Designing a minibinder against a Micromonosporaceae TetR/AcrR family transcriptional regulator C-terminal domain-containing protein

Target sequence: MPTTRLTSSSRAVPLAVQAMSITRRRPELHPVAEQSLAVLFRQAQRDLTTILERHDWVIDRPADVETRTFWSTVFGARLISESGFGGRSSDIDLAGVLTIRARSADR

Starting binder: MSDREVLKRLAEIVEKAEDGDVDLEELKEVAEESKNPFIIAFFKFLKRMKKPEKPEEVKEAAQDVIDAFLEVYENA

A model of the two together, with the target as the first chain:
Amino acid sequence: MPTTRLTSSSRAVPLAVQAMSITRRRPELHPVAEQSLAVLFRQAQRDLTTILERHDWVIDRPADVETRTFWSTVFGARLISESGFGGRSSDIDLAGVLTIRARSADR
Amino acid sequence: MSDREVLKRLAEIVEKAEDGDVDLEELKEVAEESKNPFIIAFFKFLKRMKKPEKPEEVKEAAQDVIDAFLEVYENA
């Protein structure tokens, strides 16, 4: 039984499903694709937590907030690009949304 | 591989993981057989996240997923 809690309310997950384009002609597959992507996003969050535990690295926000902020920004950039607002992902420092860095800047 | 089969394989990987880690070898197989750029980029991202040597590698891996995701939408 799938145990994800993200399938019904996250805008980021529906957009990612559309990005896969594999459900565009098959709307009945949309819930399964959402569930699968939510678990993959959760896996990325777990890996970030593990990295922080193994290294002297830090992030400014809790791992779940950091991850959601990043993905929301990625999907938001896609929407902005579609709107013609100046268009490209390179106009936003998307990777810079992640605050991960070495703990000691004096090192 | 058909869209239906890709989603079925992803669902099976997710179900096996439950509260644990996704099996990256199974995800790799789905990514390569599907030829879906987003699934491929996400697999590579997760693989790079297992043993990054510096924080910049995390940002680089994230940037690769961003590029793949936006390329799929720009070409669709």
């Amino acid at each position: 039984m799938p145990t994800t809690r993200l399938t019904s309310s996250s805008r980021a997950v529906p957009l990612a499903v559309q990005a896969m384009s594999i459900t565009r002609r098959r709307p009945e597959l949309h819930p399964v694709a959402e569930q699968s992507l939510a678990v993959l996003f959760r896996q990325a969050q777990r890996d970030l937590t593990t990295i922080l535990e193994r290294h002297d690295w830090v992030i400014d926000r809790p791992a779940d907030v950091e991850t959601r902020t990043f993905w929301s920004t990625v999907f938001g950039a896609r929407l902005i690009s579609e709107s013609g607002f100046g268009g490209r992902s390179s106009d936003i420092d998307l990777a810079g949304v992640l605050t991960i860095r070495a703990r000691s800047a004096d090192r | 591989m058909s869209d239906r089969e890709v989603l079925k394989r992803l669902a099976e990987i997710v179900e096996k993981a439950e509260d644990g880690d996704v099996d990256l070898e199974e995800l790799k197989e789905v990514a390569e057989e599907s030829k879906n750029p987003f699934i491929i980029a996400f697999f590579k991202f997760l693989k790079r996240m297992k043993k990054p040597e510096k924080p910049e590698e995390v940002k680089e891996a994230a940037q690769d997923v961003i590029d793949a995701f936006l390329e799929v939408y720009e070409n669709a």

Every structure and outcome here is a computed prediction, and no binding has been measured.

1. Q: What does D21Y/V65Y do to the starting binder?

A: Predicted affinity falls. The binder's loop residue D21 forms a salt bridge with target R46 and touches Q43, while tyrosine trades both for a hydrogen bond to target T50. Y65, in helix 4, meets target W71 just as valine does. The lost charge pair is a plausible cause, and the start remains the running best.

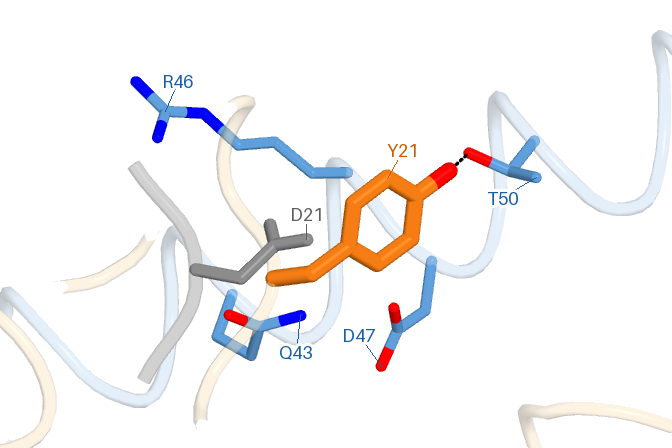
D21Y near target Q43, R46, D47 and T50, with the old side chain gray, the new one orange and target residues blue. Here and below, any dashes link polar atoms that lie close in one sampled model; the discussion ignores those that don't recur across predictions.

2. Q: How does D19G/V58Q fare?

A: It is predicted to be strongly deleterious, and no reliable complex emerges. The binder's D19 has no steady target contact, but V58 rests against target I100. A polar glutamine may suit that hydrophobic spot poorly, or glycine may loosen the loop.

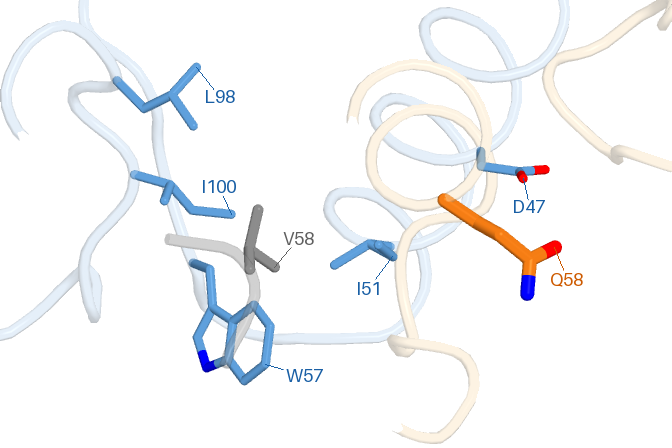
V58Q overlaid on the earlier pose, near target W57, L98 and I100.

3. Q: What about E15R/M49Y?

A: This design is predicted to bind far worse, with its placement uncertain. The binder's E15 has no lasting contact to lose, whereas M49, in helix 3, nestles against target D47, L48 and I51. A rigid aromatic ring may not fit where flexible methionine does.

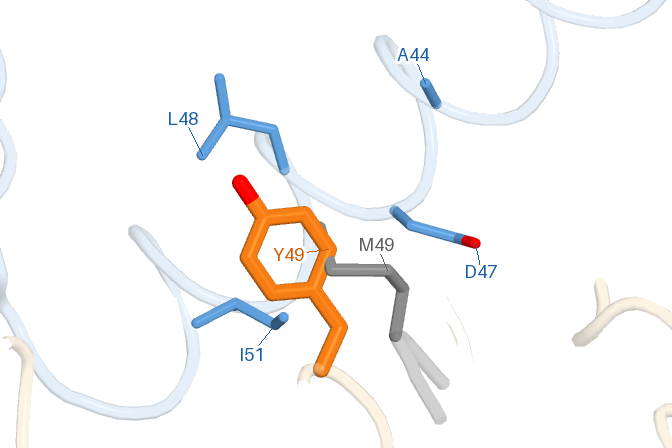
M49Y beside target A44, D47, L48 and I51.

4. Q: What happens with L7V/A62V?

A: The pair is predicted to be neutral. In helix 1, the shorter V7 keeps target L29 and A33 and exchanges I22 for V32. In helix 4, V62 keeps target F70 and adds L98. Both sites seem to tolerate modest hydrophobic swaps, but neither mutation is kept.

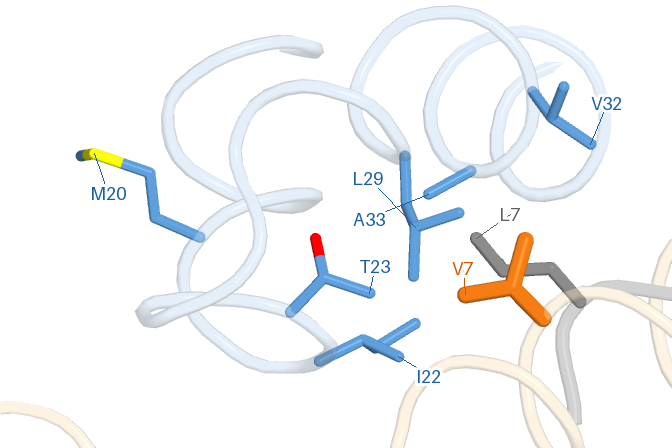
L7V among target I22, L29, V32 and A33.

5. Q: Does D3T/V65I change anything?

A: Predicted affinity stays about level. The binder's T3 touches target I22 as aspartate does, while I65 loses valine's contact with target W71. That contact looks dispensable, and the start is still the running best.

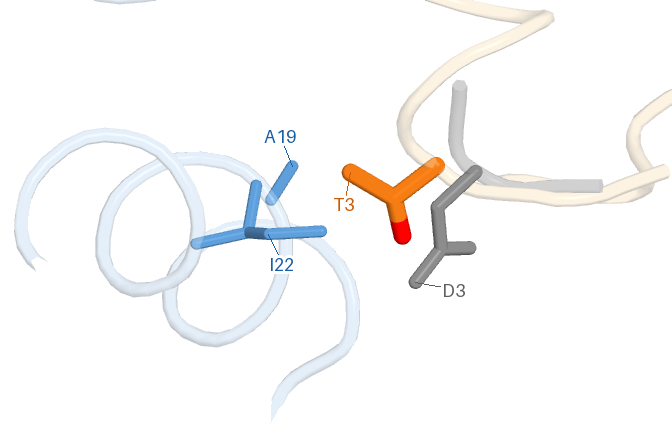
D3T near target A19 and I22, with the old binder overlaid on the new pose.

6. Q: What is the effect of I66L/Y73Q?

A: Predicted affinity rises, making this the running best. In helix 4, L66 keeps target V74 and L94, leaves F70 and A95, and reaches I92. Nearby, binder F45 now meets target F70. Q73 gives up tyrosine's contact with target R78 and its hydrogen bond to the A19 backbone, so the gain may come from repacking around leucine, though neither mutation is tested alone.

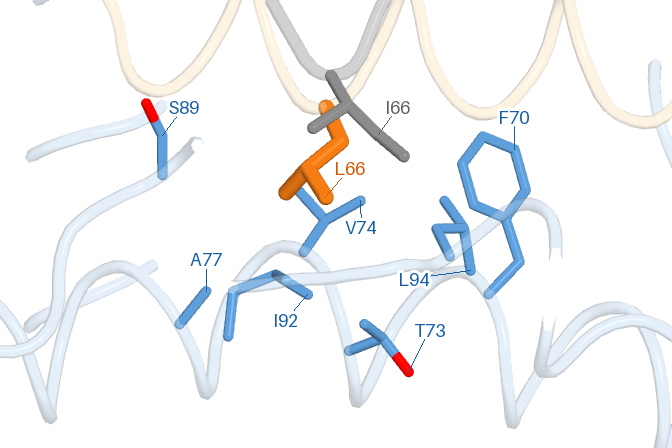
I66L with target F70, V74, I92 and L94.

7. Q: Where does D21P/L46I leave the binder?

A: It is predicted to bind worse than design 6. P21 loses the salt bridge to target R46 and finds no replacement. L46 lies against target Q43 and A44, but the β-branched isoleucine only grazes Q43 and D47. Either loss could matter, although this again points to a role for D21.

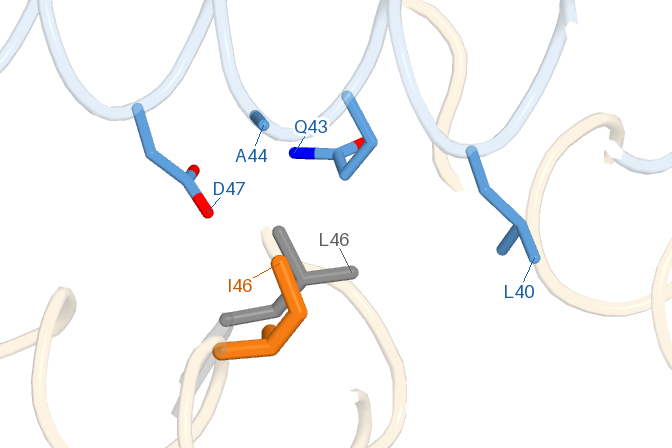
L46I beside target Q43, A44 and D47.

8. Q: How does Q63R/V65A compare with the running best?

A: It is predicted to be beneficial and takes over from design 6. The binder's Q63 hydrogen-bonds to the backbone of target I92, L94 and A95. The longer arginine keeps the I92 bond, leans on L94 and reaches both the backbone and side chain of S89. A65 only brushes target F70 and W71, while binder F45 gains W71. Arginine's reach and the room left by alanine may both help.

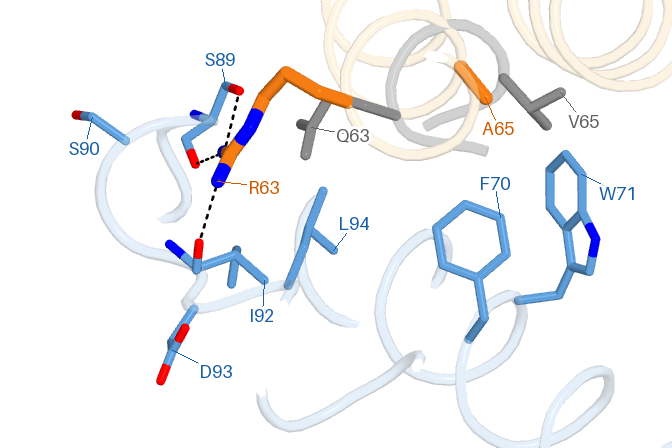
Q63R and V65A near target F70, W71, S89, I92 and L94.

9. Q: What comes of F42M/K59R?

A: This design is predicted to bind better and becomes the running best. In helix 3, M42 lets go of target A44 but keeps L40, F41 and W71. Binder V22 and L27 regain target L40, and binder F38 meets target F41, so flexible methionine may let its neighbors settle closer. R59 retains lysine's hydrogen bond to the target I100 backbone and shifts its packing from I100 to A95, which could also contribute.

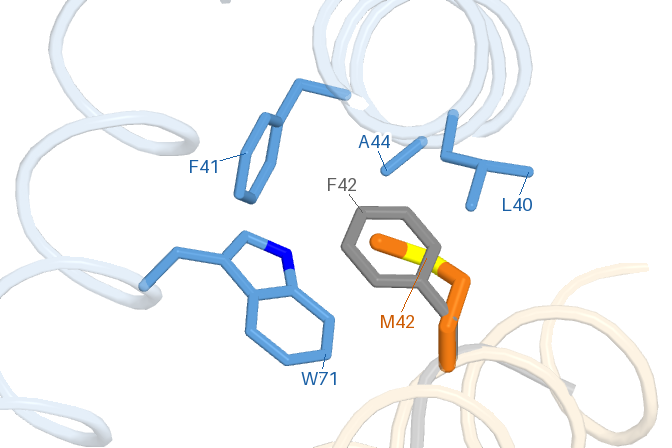
F42M against target L40, F41, A44 and W71.

10. Q: What does A41F/M42T do?

A: Predicted affinity falls relative to design 9. The binder's new phenylalanine extends beyond target W71 to F70, V74 and L94. However, the short, polar T42 loses target F41, as does binder F38. Threonine may underfill this hydrophobic patch, or the added ring may crowd it.

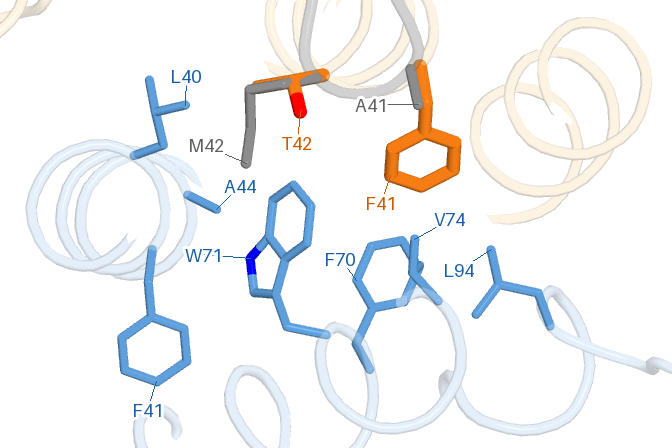
A41F and M42T among target L40, F41, F70, W71, V74 and L94.

11. Q: And A41M/P55E?

A: The pair is predicted to be highly deleterious, leaving no dependable binding pose. The binder's A41 sits against target W71, and P55, early in helix 4, fits against target W57, I100, R101 and A102. Glutamate brings charge to a largely nonpolar site, though extra bulk at 41 could also be responsible.

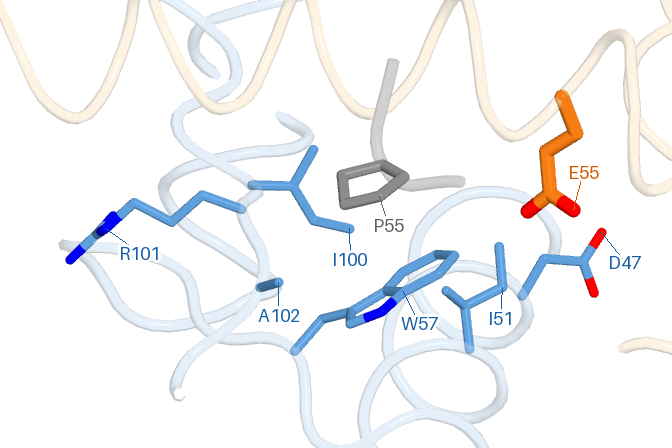
P55E overlaid on the earlier pose, near target W57, I100, R101 and A102.

12. Q: How does I39L/P52A turn out?

A: There is little predicted change. The binder's I39 has no steady contact, and leucine only skims target M20 and L40. In the loop before helix 4, A52 loses proline's packing against target I51 and W57 but keeps the backbone hydrogen bond to H55, which needs no particular side chain.

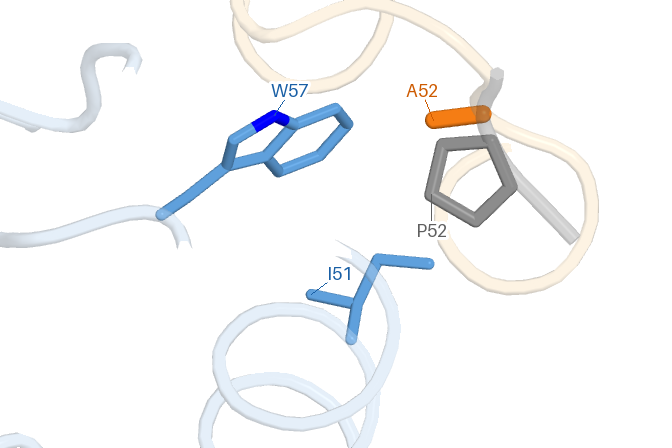
P52A next to target I51 and W57.

13. Q: What if the mutations are M49L/P52A?

A: This is predicted to be neutral too. The binder's L49 holds target D47 and I51 while losing L48, and A52 again keeps its backbone bond. Unlike the tyrosine of design 3, an aliphatic residue close to methionine's size appears to fit.

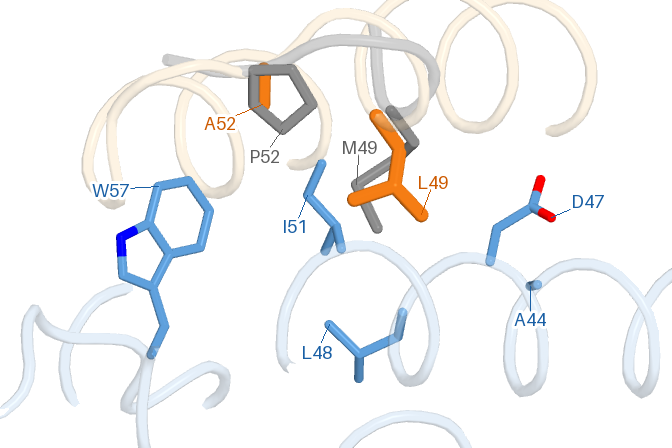
M49L and P52A near target D47, L48, I51 and W57.

14. Q: What follows from R4E/K50R?

A: Predicted affinity is essentially unchanged. The binder's E4 turns a like-charge encounter with target R26 into a salt bridge, and R50 pairs with target D47, where K50 merely brushes R54. The contacts do not explain the lack of gain, though salt bridges exposed to water often add little.

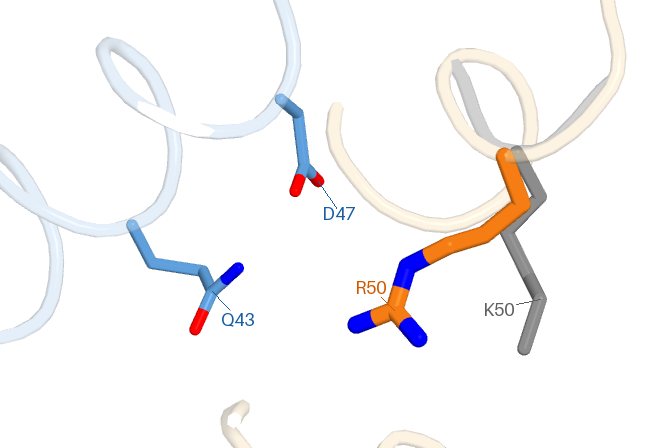
K50R beside target Q43 and D47.

15. Q: How does L46F/E71I perform?

A: It is predicted to bind worse, so design 9 stays the running best. The binder's F46 keeps target Q43 and A44 and adds L40, but binder V22 and L27 lose L40, and A41 loses target W71. Position 71 makes no steady contact either way, suggesting that the larger ring displaces its neighbors.

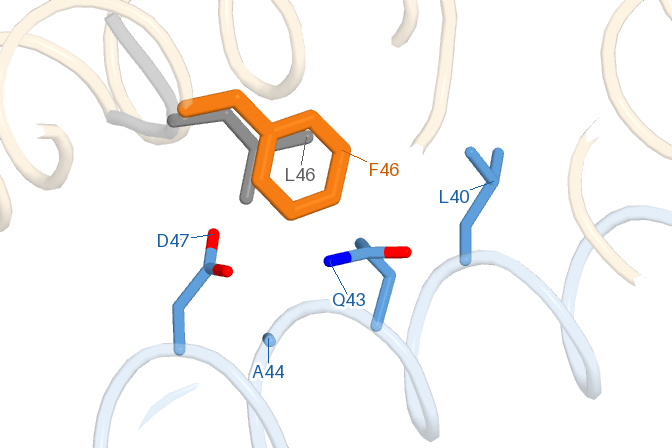
L46F against target L40, Q43, A44 and D47.

16. Q: What does N36S/A62D do?

A: Predicted affinity falls sharply, and the binder cannot be placed reliably. Its loop residue N36 hardly reaches target I22, but A62 faces target F70. Since valine is tolerated there in design 4, burying a charge against the ring is the likelier problem.

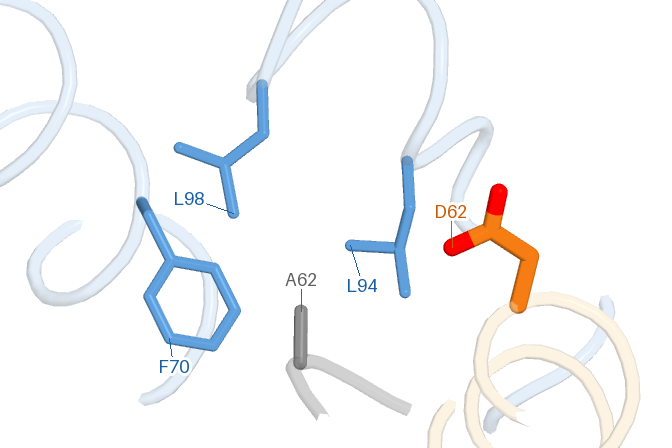
A62D overlaid on the earlier pose, near target F70, L94 and L98.

The best overall is design 9, carrying F42M/K59R/Q63R/V65A/I66L/Y73Q, and it is predicted to bind far better than the start.

Final binder: MSDREVLKRLAEIVEKAEDGDVDLEELKEVAEESKNPFIIAMFKFLKRMKKPEKPEEVREAARDALDAFLEVQENA

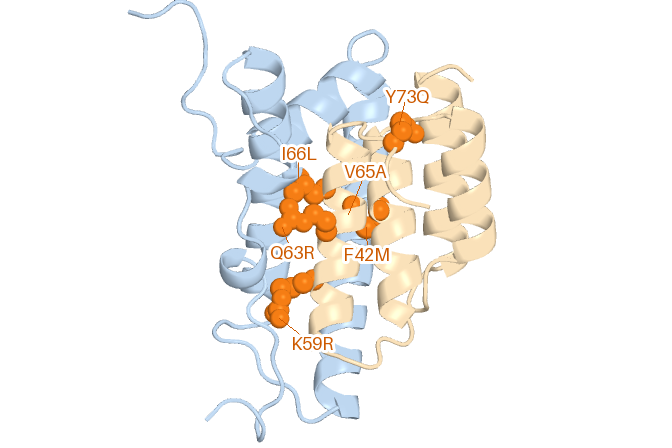
The final complex, with the target pale blue, the binder pale orange and side chains that differ from the start as orange spheres.

What does this target want? The predictions favor closely fitted hydrophobic side chains on binder helices 3 and 4, although paired mutations leave each residue's share uncertain. Binder F38, M42 and F45 cover the patch around target L40, F41, F70 and W71, while L66 and F69 meet target V74. Position 46 does best as leucine, 49 as methionine or leucine, and 41, 62 and 65 as small nonpolar residues. Binder P55 and V58 supply nonpolar contact with target I100.

The favored polar contacts are binder D21 with target R46, and arginines at 59 and 63 reaching the target backbone. The predictions argue against replacing D21, adding bulk at 41, placing aromatic rings at 46 or 49, and putting polar or charged side chains at 42, 55, 58 or 62.